Student: A tyrosine stands out at this site, set in a strand between a histidine and a phenylalanine. The target is a molluscan CTCK domain-containing protein, possibly just one domain of it: MVYRQMENGLIFVWTMFYIGFVTVETVKRENRCMRHYFVTTIKHPSKECDSKNVLMSRCEGHCRKSKTEPEISFSPVLYTPFRYTCQCCRQSLSIMKAVRLQCKDDNFVYATYRYILRCGCHHCHNKW

The starting design is a 63-residue minibinder: DDDDDGKKGNEPIDVLANLPDLSDGQMAQVARLIKEAYKNDKDPAKAEKKIEKIAEEIAKQLQ

The two are predicted to dock like this:
């Protein structure tokens, strides 16, 4: 009885170890910059209006790793000793969409947002 | 910046961008299907294709 239970325990540990290795290997190629669909709820922050679920999209994922390279100068002064390359996962094409929310007393409000059609890797810029 | 792709006007229209108004219950089901697609496929491009097929089926049923 004891002999058999020790073997079952080893099999269980070996299986969990194997599963862990397989899952780590498969993650690398799914992280590319791509468009992702999602549904979110739009609700007015202060007015008493009905909420509405809408389909939206976002850009997420990795671009190329940033790099820093030495700069070469043929002058006695090297003002910028390095150059830096950075790319961000950003929208390249979007359209404007609007949704109407019903409010009290036969009132309504419009909410507007950008719907992303295409994502890509572009130079990083300071955000707002 | 919205007008920069005139030569690429041959690209297919995004079915999900023109999805008809769904009820709150239908949209909740769509949200569940989207989450499952990304959860089940580690490749986001494959998950996106599955979601687009779902949207095409919904659009057919409503037309």
């Amino acid at each position: 009885m004891v002999y058999r239970q020790m073997e079952n325990g080893l099999i269980f540990v070996w299986t969990m170890f194997y599963i862990g290795f397989v899952t780590v290997e498969t993650v690398k190629r799914e992280n590319r910059c791509m468009r992702h669909y999602f549904v979110t709820t739009i609700k007015h922050p202060s007015k008493e209006c009905d909420s509405k679920n809408v389909l939206m999209s976002r850009c997420e994922g990795h671009c190329r790793k940033s790099k820093t390279e030495p700069e070469i100068s043929f002058s006695p002064v090297l003002y910028t000793p390095f150059r830096y390359t950075c790319q961000c996962c950003r929208q390249s094409l979007s359209i404007m969409k609007a949704v109407r929310l019903q409010c009290k007393d036969d009132n309504f409000v419009y909410a507007t947002y950008r719907y992303i059609l295409r994502c890509g890797c572009h130079h990083c810029h300071n955000k707002w | 910046d919205d007008d920069d792709d005139g030569k690429k006007g041959n690209e297919p229209i995004d079915v999900l961008a023109n999805l008809p108004d769904l009820s709150d219950g239908q949209m909740a089901q769509v949200a569940r299907l989207i989450k499952e697609a990304y959860k089940n496929d580690k490749d986001p491009a494959k998950a996106e294709k599955k979601i687009e097929k779902i949207a095409e089926e919904i659009a057919k049923q409503l037309q």

Tutor: Every structure and every effect on binding we discuss comes from computation, not from measurement. Substitutions are always in the binder, and each variant is compared with the reference, the best design up to that point.

Student: How does P44V/A45R/E48N fare against the starting design?

Tutor: It is predicted to fare far better and becomes the reference. The start has no reliable placement on the target. Now, from the binder's second helix, V44 rests on target M34 and H36, while N48 lies against target Y37 and hydrogen-bonds to the backbone of R35. Binder R45 touches target M34, though close to the like charge of R32. Valine suits a nonpolar patch and an amide suits exposed backbone, but the credit is shared.

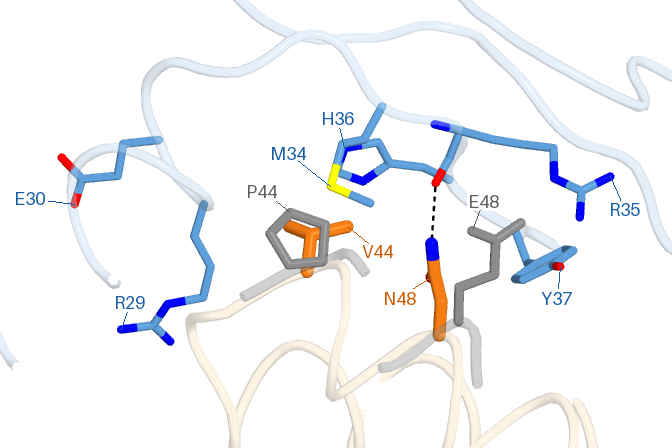
P44V and E48N near target M34, R35, H36 and Y37, with old side chains gray, new ones orange and target residues blue. The close-ups each come from a single predicted structure, whose polar contacts are dashed; only those that persist from model to model count as bonds in the text.

Student: Does V15P/D41E make the binder stick better?

Tutor: Yes, it improves predicted binding, and both substitutions carry forward. Neither loop position holds a steady contact before or after. Proline might stiffen its loop, but the contacts don't explain the gain.

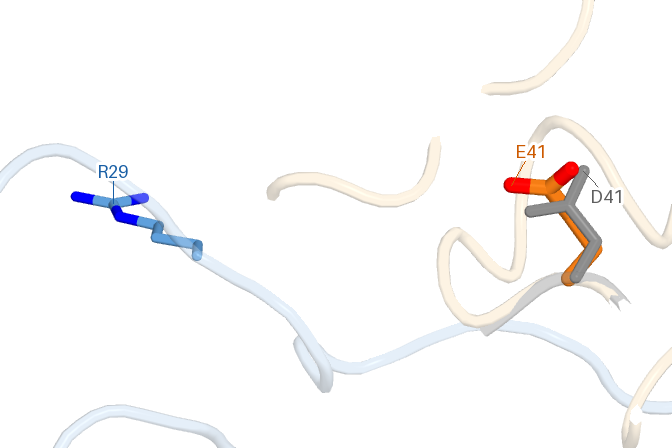
D41E with target R29.

Student: Is D1N/R45N/E52D expected to keep, gain or lose binding?

Tutor: It is likely to lose binding. Position 1 stays out of contact, and binder N45 still touches target M34 without the charge conflict. The shorter D52 keeps the hydrogen bond to target Y37 but gives up packing on it and the salt bridge to R35. That could matter, though no substitution is isolated here.

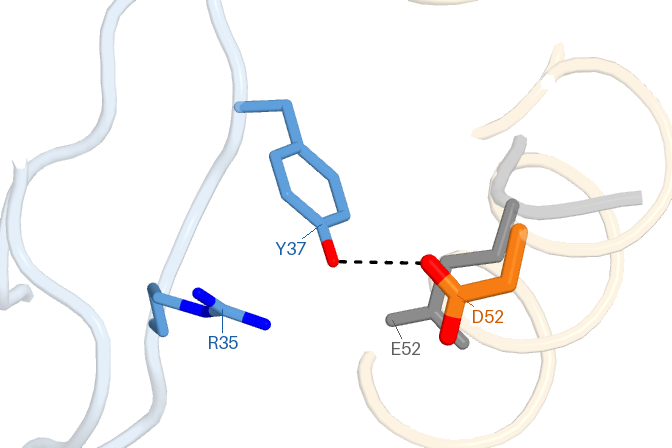
E52D beside target R35 and Y37.

Student: Can K7E be regarded as beneficial?

Tutor: No, it is predicted to be inconsequential. Binder K7 has no stable contact. In a shifted pose, E7 lies against target M34 and R35, bonding to both the backbone and the charge of R35. Attractive new contacts need not add up to a net gain.

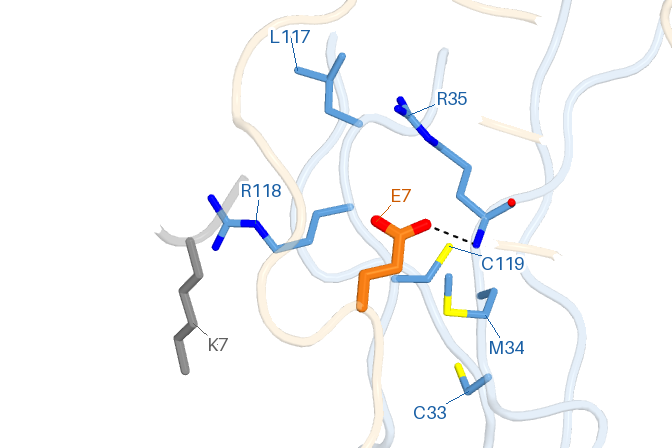
K7E near target M34, R35 and C119, with the old binder overlaid on the new pose.

Student: How does E52G compare with the reference?

Tutor: About equally, by prediction. Glycine gives up all of the glutamate's contacts with target R35 and Y37, and binder A17 leaves target Y115. The pose shifts, however, and binder E11 picks up target M34 and R35, salt bridge included, which may compensate.

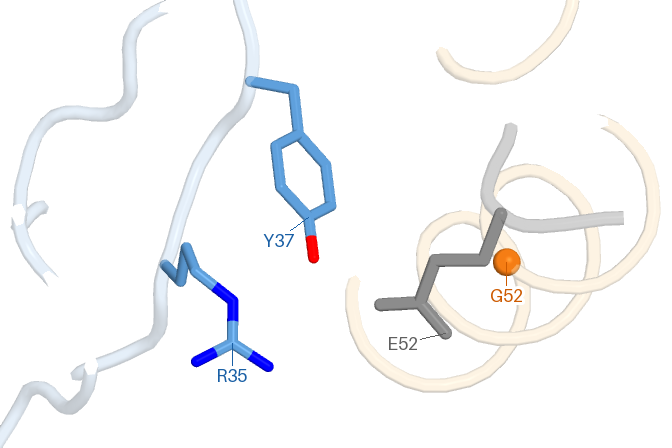
E52G beside target R35 and Y37.

Student: Does D3I help it stick?

Tutor: No, predicted binding stays roughly where it was. The aspartate has no lasting contact, and isoleucine only grazes target R32, C119, G120 and C121, probably burying too little surface to matter.

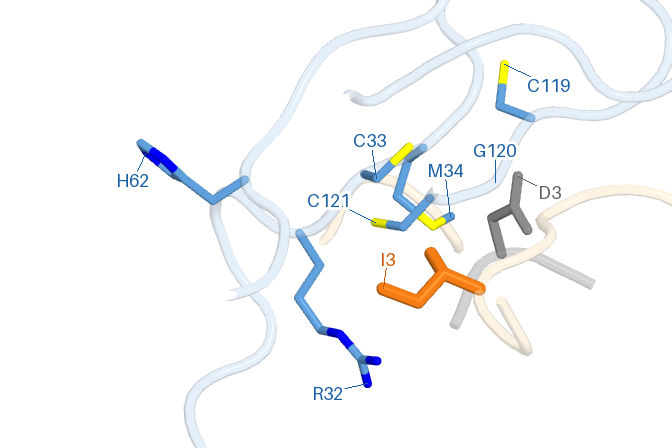
D3I near target R32, C119, G120 and C121.

Student: Should D2E keep, gain or lose binding?

Tutor: It is likely to keep it. Binder D2 forms a salt bridge with target R29 and leans on R32, while E2 holds neither. Those contacts at the chain's tip seem dispensable.

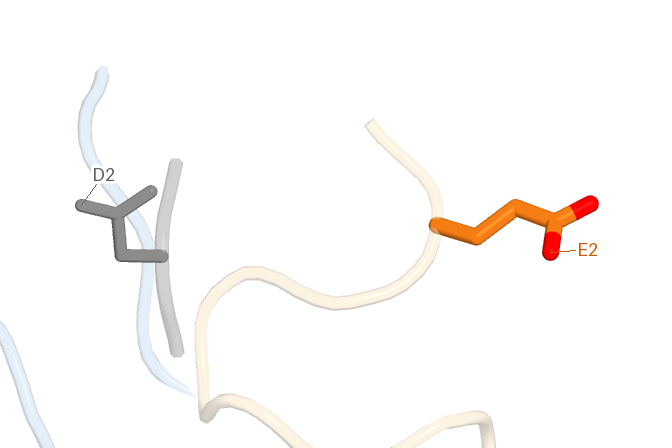
D2E with the old binder overlaid on the new pose and no target residue near enough to draw.

Student: Is I34M/I51S beneficial?

Tutor: No, it is predicted to be severely detrimental. Binder I34 and I51, one from each helix, both press on target Y37, and the variant has no reliable placement. Methionine is more flexible and serine small and polar, so either could undo the nonpolar seat for that ring.

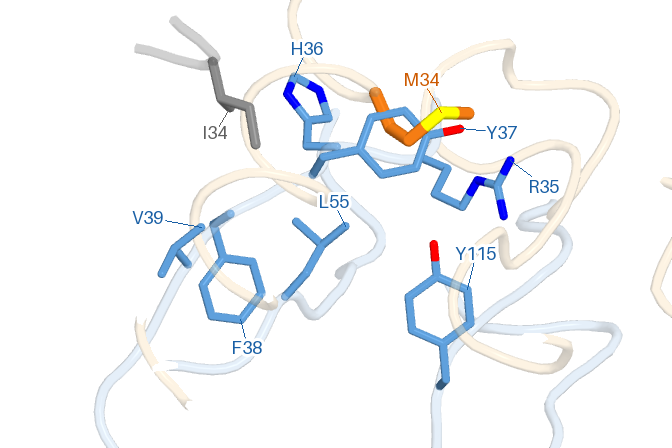
I34M near target Y37, F38 and V39, with the variant overlaid on the earlier pose.

Student: How does R45D/N48Y fare?

Tutor: Far worse in the prediction, with no dependable pose. Binder R45 touches target M34 near R32, so an acid looks reasonable there. But tyrosine replaces the compact amide that bonds to the target's R35 backbone and may crowd Y37. The two effects can't be separated.

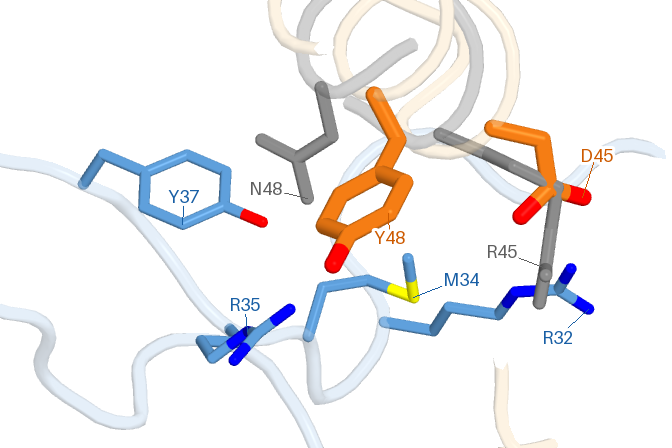
N48Y and R45D near target R32, M34, R35 and Y37, with the variant overlaid on the earlier pose.

Student: Does L16N strengthen binding?

Tutor: No, it makes predicted binding worse. In the binder's loop, leucine fits against target Y37 and L55, whereas asparagine touches L55 and Y115. Binder D14 also loses its salt bridge to target R35, and binder A17 its hold on target K97 and Y115. A polar side chain seems a poor anchor on this greasy patch.

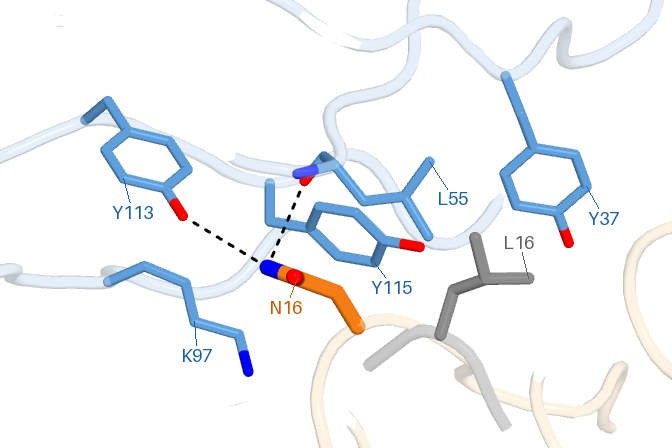
L16N among target Y37, L55, K97 and Y115.

Student: What is expected of D3L?

Tutor: It is likely to keep binding. The pose moves, but neither residue contacts the target steadily. As with isoleucine, a nonpolar side chain here offers no evident advantage.

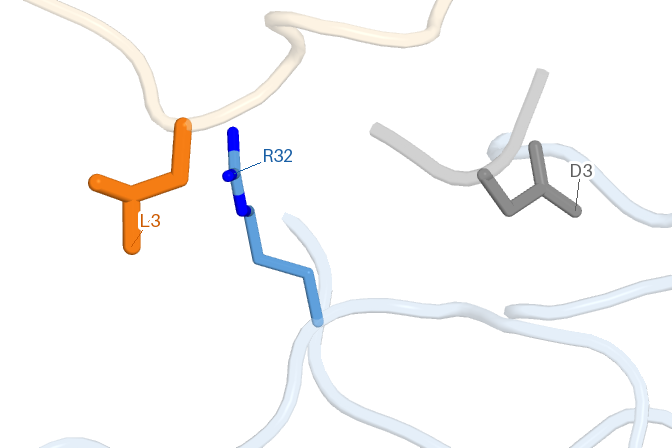
D3L near target R32, with the old binder overlaid on the new pose.

Student: Can L62N be called beneficial?

Tutor: Yes, it is predicted to be beneficial, and this variant becomes the reference. Position 62, at the end of the second helix, stays off the target. The pose shifts and binder I34 gains contact with target F38, so the benefit is presumably indirect.

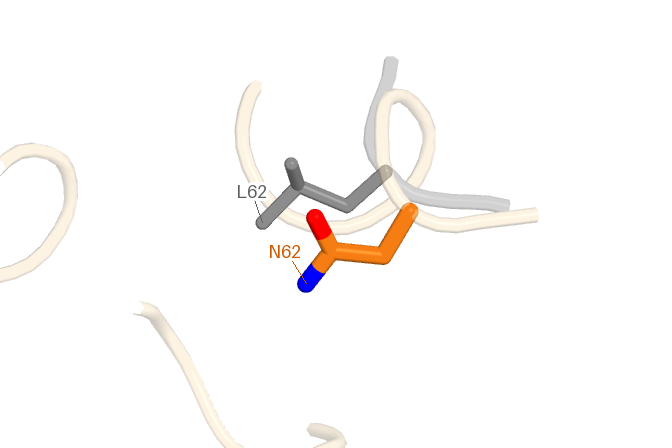
L62N, with no target residue near enough to draw.

Student: How do the paired substitutions K7E/E52G fare?

Tutor: They are predicted to fare about equally with the new reference. Position 7 makes no firm contact this time, G52 again drops target R35 and Y37, and binder A17 slips off target Y115. Glutamate 52 looks well connected, yet is apparently optional.

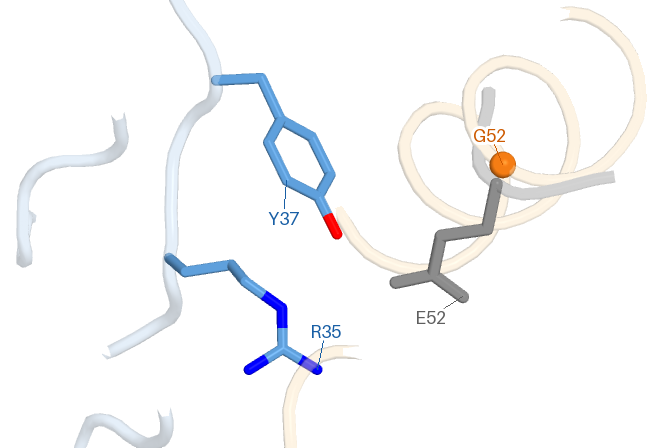
E52G with target R35 and Y37.

Student: Does L16F make it stick better?

Tutor: No, modelled binding gets worse. Phenylalanine meets target Y37 and L55 just as leucine does, but the pose shifts. Binder P15 gains target Y37, binder D14 trades packing on target L117 for a salt bridge to K97, and binder A17 again loses target K97 and Y115. Nonpolar character alone seems insufficient, and shape probably matters too.

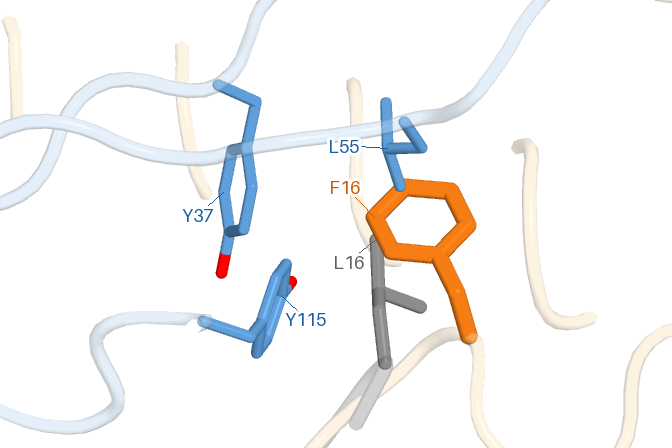
L16F beside target Y37, L55 and Y115.

Student: Will D5G/K42E keep, gain or lose binding?

Tutor: It is likely to lose binding, in a shifted pose. Glycine removes binder D5's salt bridge to target R64 and hydrogen bond to Q87. Binder K42 only brushes target E30, but E42 puts a like charge beside it. Either could contribute.

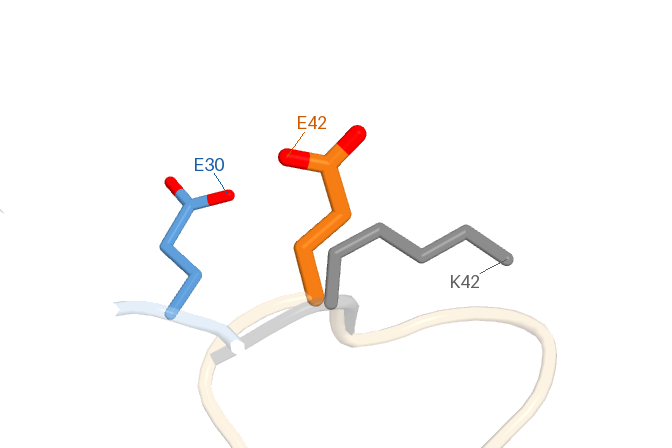
K42E beside target E30.

Student: Is L16P/V44W beneficial?

Tutor: No, the prediction is strongly detrimental. Proline leaves target Y37 and L55 for L117. Tryptophan keeps valine's partners, target M34 and H36, and adds N31 and E60. The pose shifts, and although binder N18 gains a hydrogen bond to target K97, binder A17 loses its own, and binder D14 loses its hydrogen bond to target Y115 and packing on L117. The disturbed loop may outweigh the added contacts, but either substitution could be responsible.

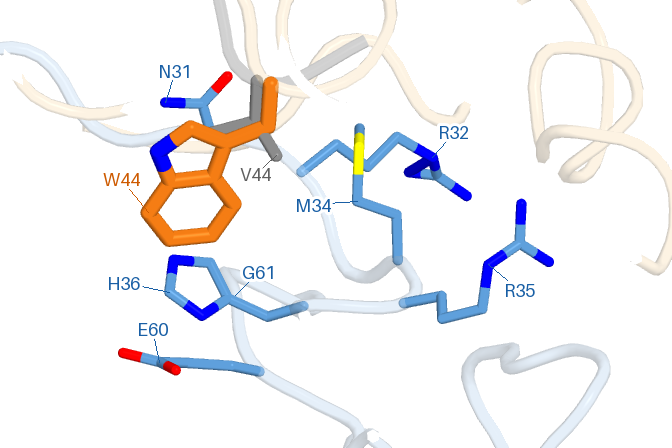
V44W near target N31, M34, H36 and E60.

Student: How does Y38K fare?

Tutor: It is predicted to fare far worse, with no trustworthy pose left. Binder Y38, on the first helix, lies against target H36 and hydrogen-bonds to the backbone of target Y37. Lysine has neither ring nor hydroxyl and brings positive charge toward a basic region. As a lone substitution, it marks this position as critical.

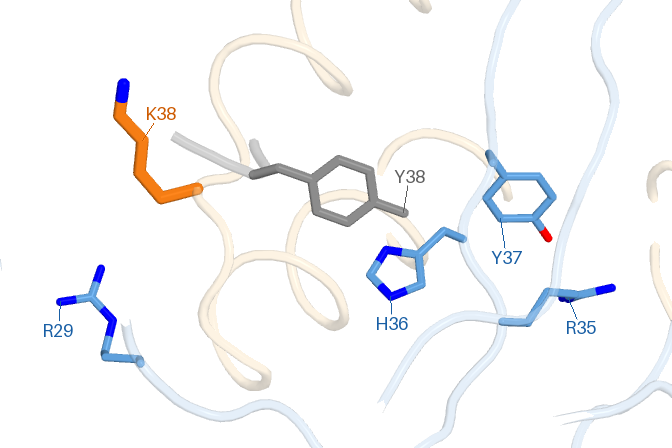
Y38K near target R35, H36 and Y37.

Student: Does I34L/N48D improve binding?

Tutor: No, predicted binding is far worse, and the binder finds no convincing placement. Binder I34 sits on target Y37 and F38, and leucine branches differently. Binder N48 touches target Y37 and bonds to the R35 backbone, but aspartate can't donate a hydrogen bond as an amide does. Both look conservative, and at least one is not.

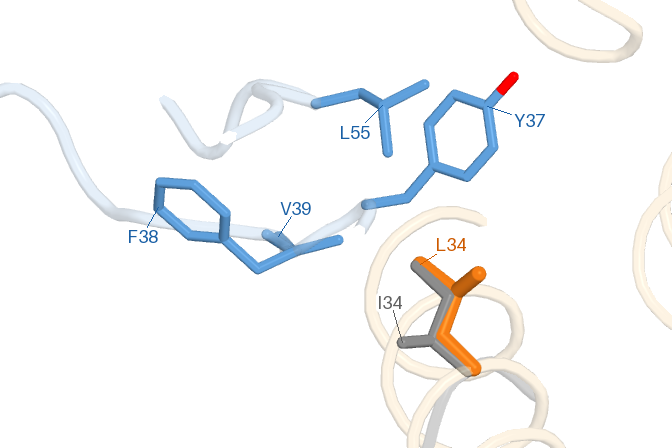
I34L near target Y37, F38, V39 and L55.

Student: What is the expectation for D5K/P15N/K42E?

Tutor: It is likely to lose a great deal of binding, with no settled pose. Lysine reverses the charge that pairs with target R64, asparagine frees the backbone where proline skims target R35 and Y37, and E42 could again face target E30. The blame can't be divided.

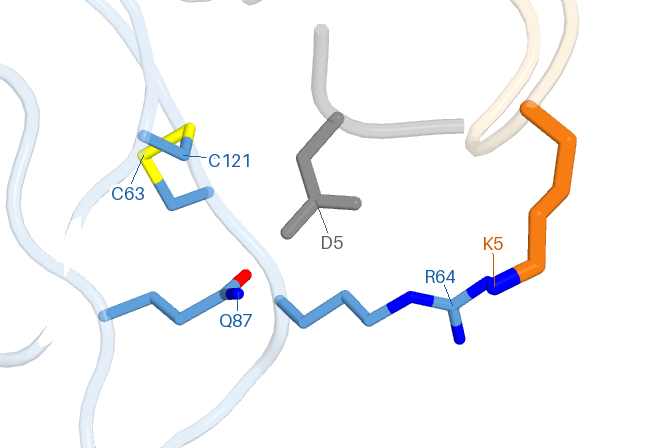
D5K near target R64 and Q87, with the variant overlaid on the earlier pose.

Student: Which design comes out best overall?

Tutor: The one carrying V15P/D41E/P44V/A45R/E48N/L62N, which has a confidently modelled interface and is predicted to bind far better than the start: DDDDDGKKGNEPIDPLANLPDLSDGQMAQVARLIKEAYKNEKDVRKANKKIEKIAEEIAKQNQ

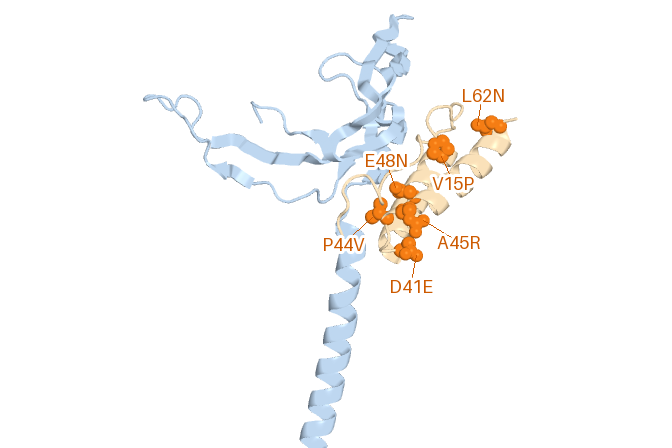
The final complex, with the target pale blue, the binder pale orange and side chains that differ from the start as orange spheres.

Student: So what does this target want from a binder?

Tutor: The predictions favor enclosing target Y37 with the binder's aliphatic L16, I34 and I51, and reading the strand's backbone with an aromatic Y38 and a neutral amide, N48. Binder V44 covers target M34 and H36, while binder M27 and A31 extend the nonpolar contact to target V39. In the binder's loop, the acids D5 and E11 meet target R64 and R35, and D14 and A17 fasten onto target L117, Y115 and K97. The evidence is cleanest for binder positions 16 and 38, since the others here change only in combination or not at all.

The predictions tolerate the lone substitutions at binder positions 2, 3, 7 and 52. They disfavor a polar or aromatic replacement for L16 and lysine for Y38. Less certainly, they argue against disturbing I34, N48 or I51, removing the acid at position 5, or placing an acid beside target E30.